Target, an ABM domain-containing protein from Gammaproteobacteria: MELNTDSGHVTVIIDVSFTESPEVVTAFIRDEQTPFIVNQGGDQLERFEWYLDEDSQSGTLIEAFHSPAAWEILADKVLGSPVNIRFGELFTINNFTVLGALTPKLNEKLQAMNPQIKSYVGGAC

Starting binder, a nanobody (VHH) of 125 residues: QVQLQESGGGLVQAGGSLRLSCAASGGTIRSLAVGWFRQAPGKEREFVAASRGSRGSTYYADSVRGRFTISRDNAKNTVYLEMNSLKPEDTAVYYCAANYFNFKDPEDEKRYEFWGQGTQVTVSS

The predicted pose of the binder on its target:
């Protein structure tokens, strides 16, 4: 593990709630969304992980990318897709956090998300 | 790209009724979060009503609750705002707005990416 003074990577954290059963939501995540995202993200996608609290019917999605440009490429493929539409049907977005930088295009596209944006200042990976 | 077109505005006497239509193209309203906003001359745009996708949750500003009803016709890809018991203070340009995602604060106009051009409603004394 080495100190990293300039990451370049982007992490996106999305907090959600849902009203469908955990079984329906889990099936969507495992059988529809994750396979699609992995296929479309290729080697630009570093992390795509979901965590649920079934009792509160809340969840957190973590996505990580090599760069803001890598995220923009995936975002262009996902917007308007059947997977994106189904996500919108199942979840309410409660919070949207971006750790890292945005491309100008992503900054415009994310206005509705009102993201909490935090710049990289250091770490090790 | 989702596009929205409002219609059904016009002049009506106080106590009267109108139904506004918001026709969508380039996307299906079944999965869209849709909101209605209005702007009177010289005032800021304000929230009127919102509807989440297929789950049917609806939200109303206090000033219109009980008088206005938002509804959907998925077959016509159209959202309606039925306005009853109209008052002079309801006079405004009415805008339809949408996004792919549902948020916990549907009254915030910043949550909506797609906007129609507006339709004028005028309520005379």
């Amino acid at each position: 593990m080495e100190l990293n003074t300039d990451s370049g990577h982007v992490t996106v954290i999305i907090d959600v709630s849902f009203t469908e059963s955990p079984e329906v939501v889990t099936a969507f995540i495992r059988d529809e969304q994750t396979p699609f995202i992995v296929n479309q993200g290729g080697d630009q996608l570093e992390r795509f992980e979901w965590y649920l609290d079934e009792d509160s019917q809340s969840g957190t999605l973590i996505e990580a990318f090599h760069s803001p440009a890598a995220w923009e490429i995936l975002a262009d493929k996902v917007l308007g897709s059947p997977v994106n539409i189904r996500f919108g049907e199942l979840f309410t977005i409660n919070n949207f956090t971006v750790l890292g930088a945005l491309t100008p295009k992503l900054n415009e596209k994310l206005q509705a998300m009102n993201p909490q944006i935090k710049s990289y200042v250091g770490g090790a990976c | 790209q989702v596009q929205l077109q409002e219609s059904g505005g016009g002049l009506v006497q106080a106590g009267g009724s109108l139904r506004l239509s918001c026709a969508a193209s380039g996307g299906t309203i079944r999965s869209l979060a849709v909101g209605w906003f209005r702007q009177a001359p010289g005032k800021e745009r304000e929230f009127v009503a919102a509807s989440r996708g297929s789950r049917g949750s609806t939200y109303y500003a206090d000033s219109v609750r009980g008088r206005f009803t938002i509804s959907r016709d998925n077959a016509k890809n159209t959202v309606y705002l039925e306005m009853n018991s109209l008052k002079p203070e309801d006079t405004a340009v009415y805008y339809c707005a949408a996004n792919y995602f549902n948020f916990k604060d549907p009254e915030d106009e910043k949550r909506y990416e797609f906007w129609g051009q507006g339709t004028q409603v005028t309520v005379s004394s």

The site combines a helical stretch of the target, including N84, I85, F87, G88 and E89, with a strand carrying T92, I93 and N94. A112 and M113, from another helix, lie alongside. Residues are numbered sequentially along each chain, without an antibody numbering scheme.

The binder initially presents Y100, F101, N102, F103, K104 and R111 from CDR3, R52 and R55 from CDR2, and R30 and S31 from CDR1. Each candidate is made from the best design so far, called the current lead, and compared with it. All structures and effects on binding are a model's predictions, presumably reasonable but not measured.

## Candidate 1: N102Y

Once N102Y is made, the binder is predicted to grip the target more loosely than the starting design does.

N102, in CDR3, hydrogen-bonds to the backbone of the target's G88, and its own backbone pairs with that of I93. With tyrosine here, the model cannot place the binder reliably. A residue whose main chain lies against the target may have little room to spare, so the ring is plausibly too bulky. The swap is dropped.

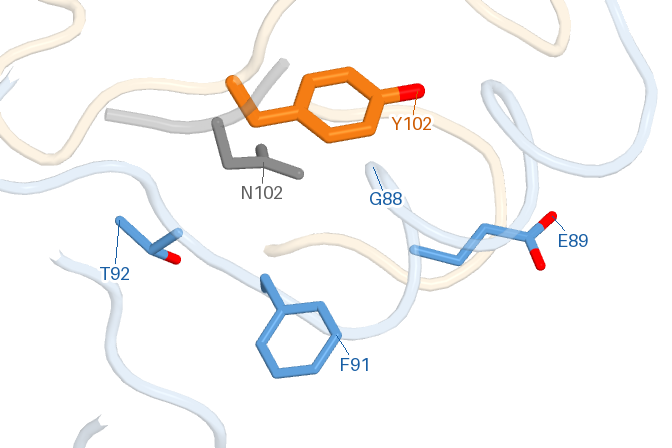
N102Y near the target's G88, E89, F91 and T92, with the old side chain in gray, the new one in orange and target residues in blue. Only one of the repeated predictions is pictured each time, with dashes for its possible hydrogen bonds; only those that persist from model to model count as bonds in the text.

## Candidate 2: F101H

For the F101H variant, the computed result is a loss of binding relative to the current lead.

The binder's F101 rests against the target's N84, F87, I93 and M113, a mostly nonpolar group. Histidine keeps a flat ring, but a smaller and more polar one, and no dependable complex emerges. It probably covers this patch less well and costs more to take out of water. F101 stays.

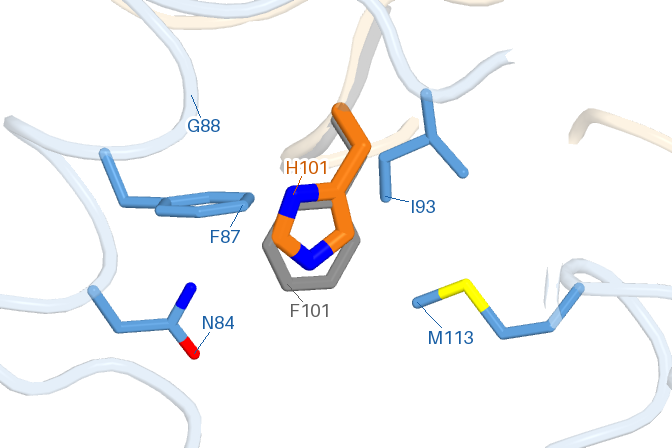
F101H beside the target's N84, F87, G88, I93 and M113.

## Candidate 3: F103V

Under F103V, predicted binding to the target is worse.

F103 lies against the target's I93 and M113, sharing both with its CDR3 neighbor F101. The valine variant has no well-defined position on the target. Valine is hydrophobic too, but much shorter, which suggests that reach and surface area matter here. The current lead is unchanged.

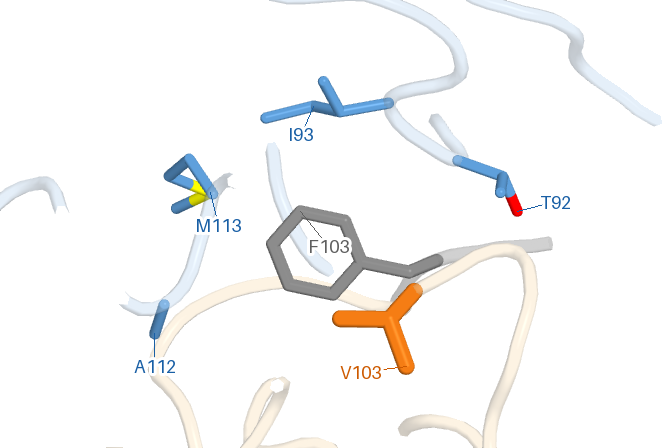
F103V beside the target's T92, I93, A112 and M113.

## Candidate 4: R55Y

If the binder is edited by R55Y, it is expected to bind about as strongly as before.

R55, in CDR2, lies along the target's E20 and forms a salt bridge with it. Tyrosine gives up the charge pairing but keeps contact with E20 and also reaches E89. Either the new packing offsets the loss or the salt bridge is worth little, as is common where water competes for the charges. With no gain, the swap is not kept.

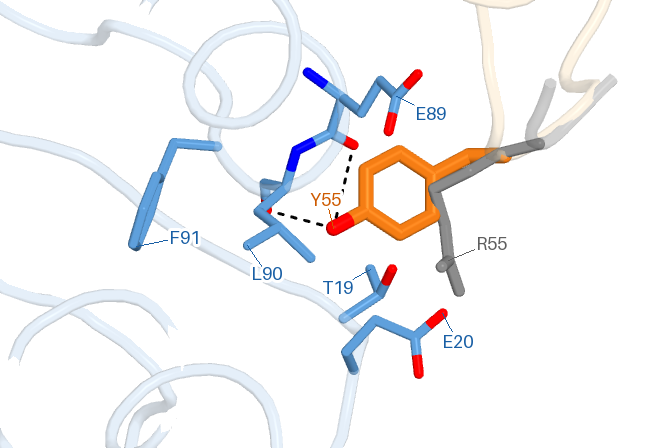
R55Y with the target's T19, E20, E89, L90 and F91.

## Candidate 5: F101Y

The sequence containing F101Y is predicted to bind the target more tightly.

Tyrosine preserves the ring's contacts with the target's N84, F87, I93 and M113, and adds a hydrogen bond to N84. That bond is the likely source of the gain. Compare histidine, which makes the ring itself polar: tyrosine keeps the six-carbon ring for the nonpolar residues and puts its polar group at the tip. This candidate becomes the current lead.

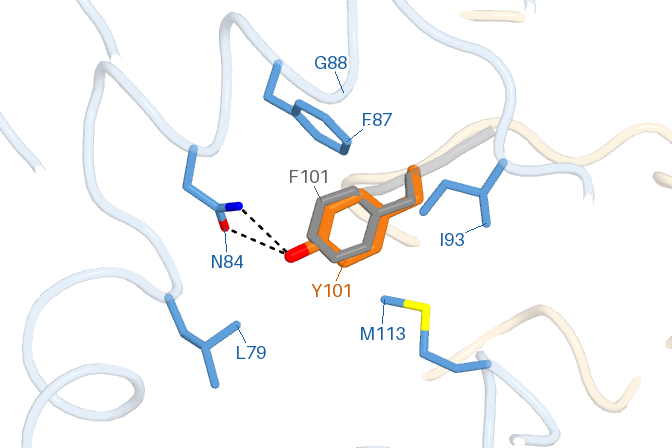
F101Y among the target's L79, N84, F87, G88, I93 and M113.

## Candidate 6: G53I and N99T

The variant with G53I and N99T behaves in the model as an improved binder.

G53, in CDR2, has no lasting contact with the target, whereas isoleucine leans against E89. Glutamate has nonpolar carbons beneath its charged tip, and these can accept a hydrophobic neighbor. In CDR3, N99 only grazes the target's A112, and threonine makes no stable contact. Elsewhere, the binder's S31 loses touch with E89, and its Y100 with I85.

The new packing at position 53 is a tempting explanation, but T99 could help by shaping the loop, and the two effects cannot be separated. Both swaps join F101Y in the current lead.

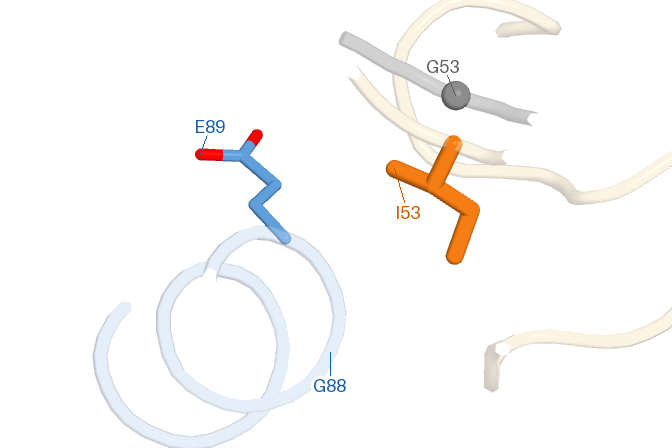
G53I beside the target's G88 and E89.

## Candidate 7: N102T and R111Y

Once N102T and R111Y are made, the modelled grip on the target is far looser than the current lead's.

In the lead, N102 sits against the target's T92 and keeps its backbone bond with I93. R111 hydrogen-bonds to the backbone of A112 and M113. The variant cannot be positioned with any certainty. Threonine branches close to the main chain and may disturb the pairing with the strand, while tyrosine lacks arginine's flexible reach and multiple donors. Either swap could be responsible, and neither is kept.

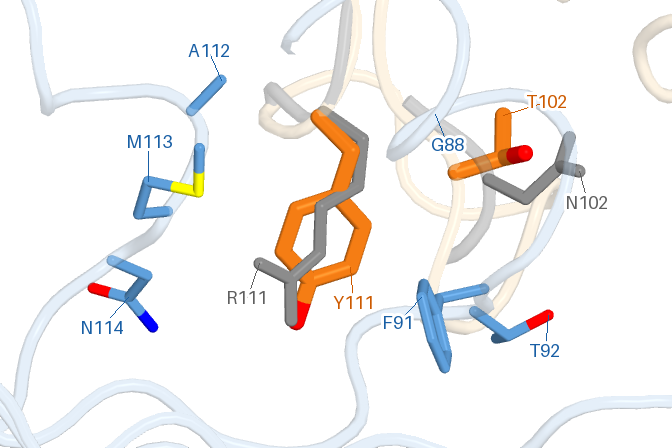
N102T and R111Y, laid onto the earlier design's pose, with the target's G88, F91, T92, A112, M113 and N114.

## Candidate 8: I53H and R111G

With I53H and R111G together, the computed result is a large loss of binding relative to the current lead.

Histidine replaces the isoleucine resting on the target's E89, and glycine removes the side chain that bonds to the backbone of A112 and M113. No trustworthy arrangement of the complex results. A second poor outcome without R111 suggests that the arginine matters, but it has a companion swap each time, so this is unproven. Both swaps are discarded.

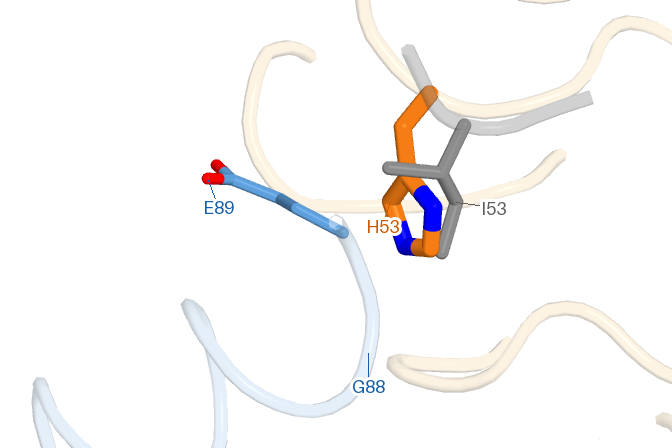
I53H beside the target's G88 and E89.

## Candidate 9: Y101V

Under Y101V, binding is predicted to be much worse.

The lead's Y101 hydrogen-bonds to the target's N84 and covers F87, I93 and M113. Valine cannot make that side-chain bond and is probably too short to span the patch, and the model finds no convincing fit. Since phenylalanine serves in the starting design without a hydroxyl, the missing ring is likely an important part of the loss. Y101 stays.

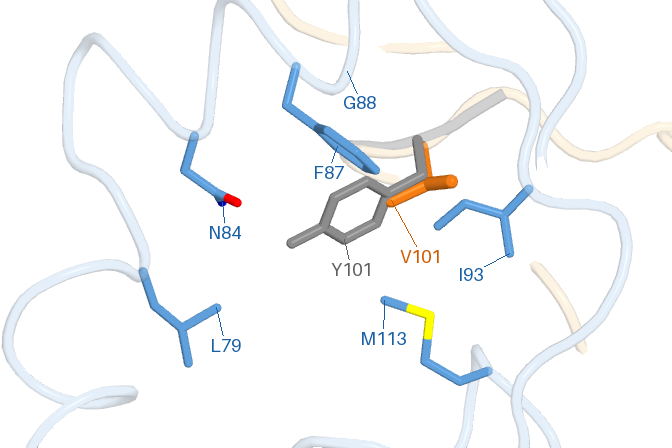
Y101V, laid onto the earlier design's pose, among the target's L79, N84, F87, G88, I93 and M113.

## Candidate 10: R52E and Y101L

If the binder is edited by R52E and Y101L, it is expected to bind far less strongly.

R52, in CDR2, hydrogen-bonds to the target's T92. Glutamate shortens this side chain and reverses its charge in a loop that lies near the target's acidic E89. Leucine at 101 is hydrophobic but offers neither a flat ring nor a partner for N84. The binder's placement becomes uncertain, and the loss cannot be assigned to one swap. Neither is carried forward.

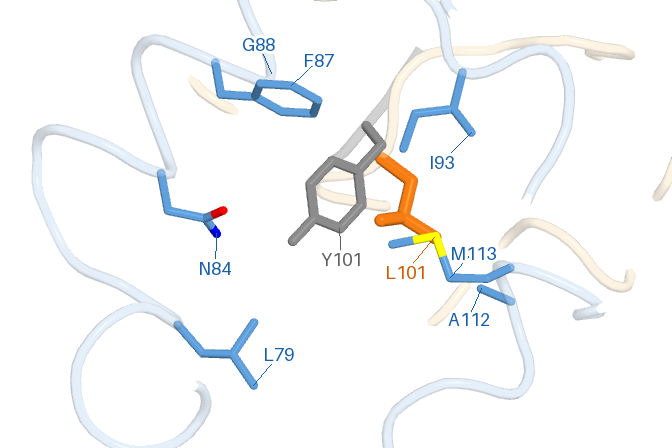
Y101L, laid onto the earlier design's pose, among the target's L79, N84, F87, G88, I93, A112 and M113.

## Candidate 11: F103L and K110Y

The sequence containing F103L and K110Y binds much more loosely in the prediction.

In the lead, F103 covers the target's I93, A112 and M113, while K110, also in CDR3, just brushes A112. The variant settles into no clear binding position. F103 has more contact to lose and is the natural suspect, although this pair alone cannot clear K110Y. The current lead stands.

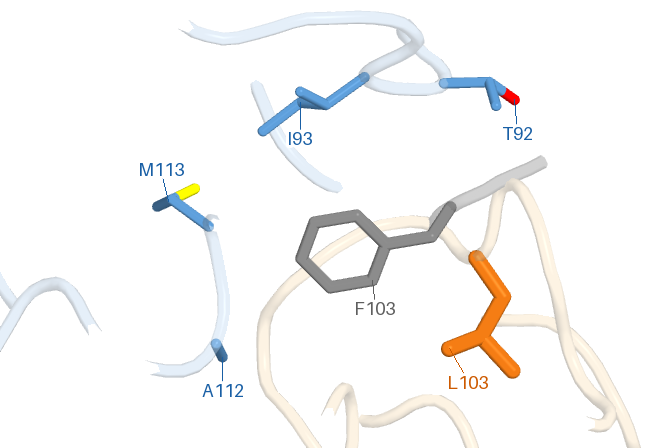
F103L, laid onto the earlier design's pose, beside the target's T92, I93, A112 and M113.

## Candidate 12: Y101N

Variant Y101N behaves in the model as a severely compromised binder.

Asparagine can form hydrogen bonds, but it is much shorter than tyrosine and offers little nonpolar surface to the target's F87, I93 and M113. The model again yields no reliable complex. Polarity at position 101 seems useful only as an addition to a large ring. The swap is dropped.

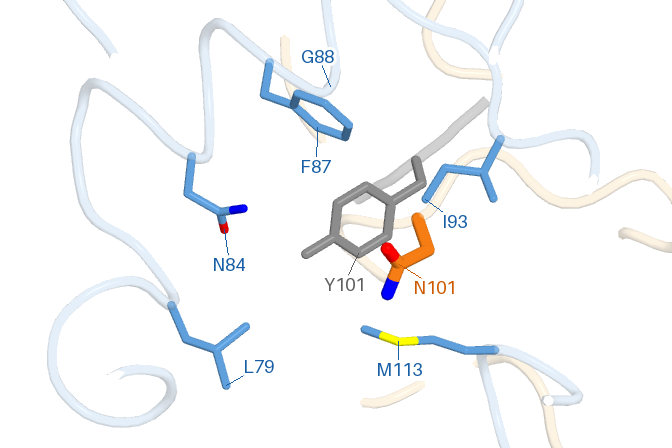
Y101N among the target's L79, N84, F87, G88, I93 and M113.

## Candidate 13: F103L

Once F103L is made by itself, the binder is predicted to hold the target far more loosely than the current lead does.

The phenylalanine's fit against the target's I93, A112 and M113 gives way to an ill-defined complex. This isolates one swap from candidate 11: F103L is enough for a large loss, while the effect of K110Y remains unknown. Both leucine and valine fall short here, suggesting that the surface needs the broad aromatic face. F103 stays.

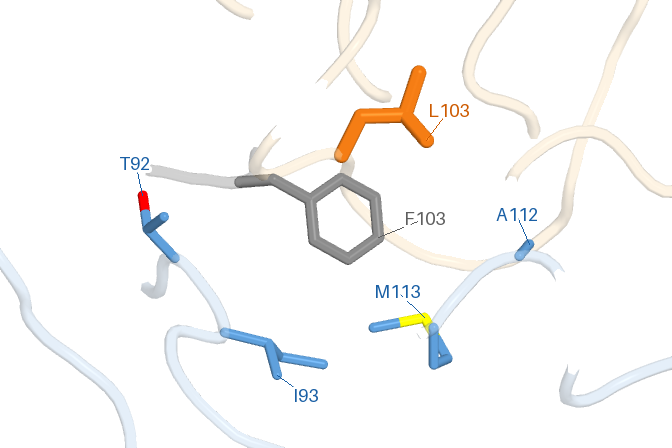
F103L beside the target's T92, I93, A112 and M113.

## Candidate 14: R52S and Y101G

For the variant with R52S and Y101G, the computed outcome is a steep drop in binding from the current lead.

Serine is probably too short to keep R52's hydrogen bond to the target's T92. Glycine removes the whole side chain that meets N84, F87, I93 and M113, and may loosen CDR3 as well. The binder has no dependable placement. Given the single swaps at 101, glycine could account for this alone, so we learn little about R52. Neither swap is kept.

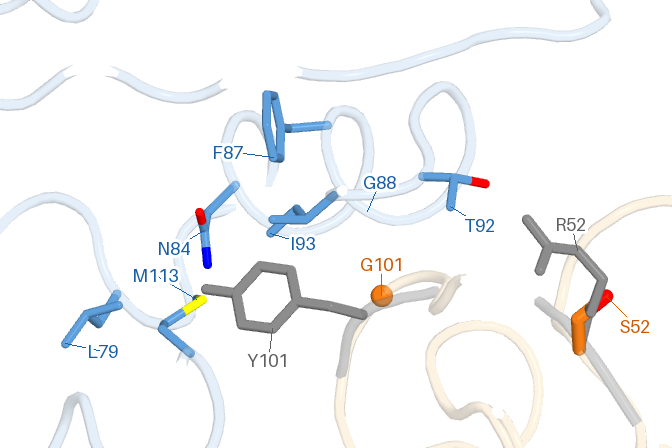
Y101G and R52S, laid onto the earlier design's pose, with the target's L79, N84, F87, G88, T92, I93 and M113.

## Candidate 15: R55S

Under R55S, predicted binding to the target is better.

In the current lead, R55 hydrogen-bonds to the target's T19. Serine has no persistent contact of its own, yet the binder's S31 gains a hydrogen bond to E89, and its Y100 returns to I85. The benefit therefore looks indirect: a small residue may let the loops settle more closely. This fits the neutral result with tyrosine, which exchanges one large side chain for another. R55S is kept.

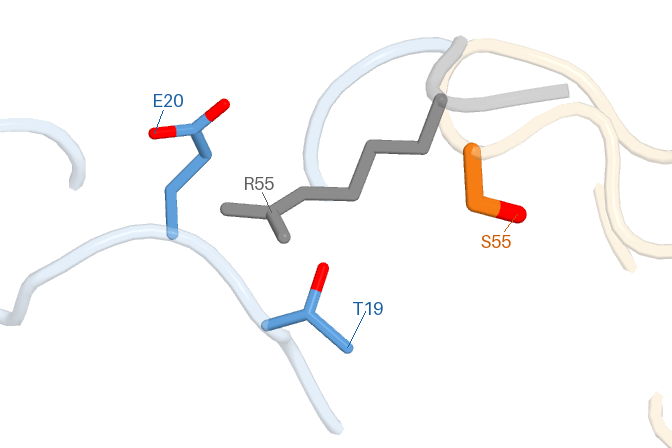
R55S beside the target's T19 and E20.

## What the target wants

Candidate 15 is the best design overall, carrying G53I, R55S, N99T and F101Y. It is predicted to bind far better than the starting design, though its modelled interface is only moderately certain.

Final sequence: QVQLQESGGGLVQAGGSLRLSCAASGGTIRSLAVGWFRQAPGKEREFVAASRISSGSTYYADSVRGRFTISRDNAKNTVYLEMNSLKPEDTAVYYCAATYYNFKDPEDEKRYEFWGQGTQVTVSS

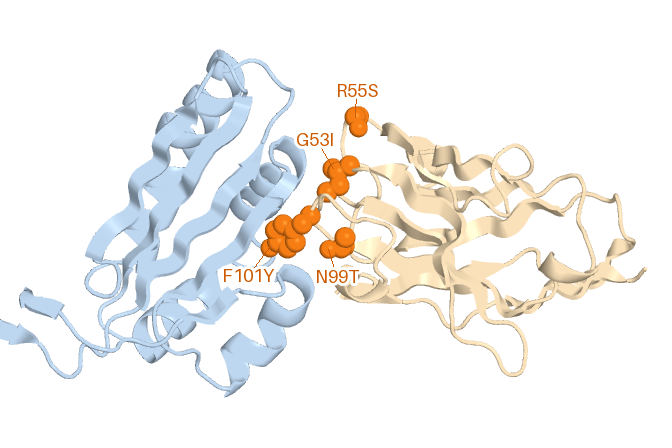
The whole final complex, with the target in pale blue, the binder in pale orange and the side chains that differ from the start as orange spheres.

The predictions favor an interface built on binder positions 101 to 103. Position 101 wants a large aromatic ring against the target's F87, I93 and M113, best of those tried being tyrosine, which also bonds to N84. Position 103 wants phenylalanine over I93, A112 and M113. Between them, asparagine is favored at 102, where the backbone pairs with the target's strand.

Around this core, the predictions support keeping the binder's R52 for the target's T92 and R111 for the backbone of A112 and M113, although neither is tested alone. The target's E89 takes packing from I53, favored together with T99, and hydrogen bonds from the binder's S31 and S54. Position 55 does best with a small serine and needs no salt bridge.

The swaps to avoid, on these predictions, are smaller or nonaromatic residues at 101, aliphatic replacements at 103, and a bulky ring at 102.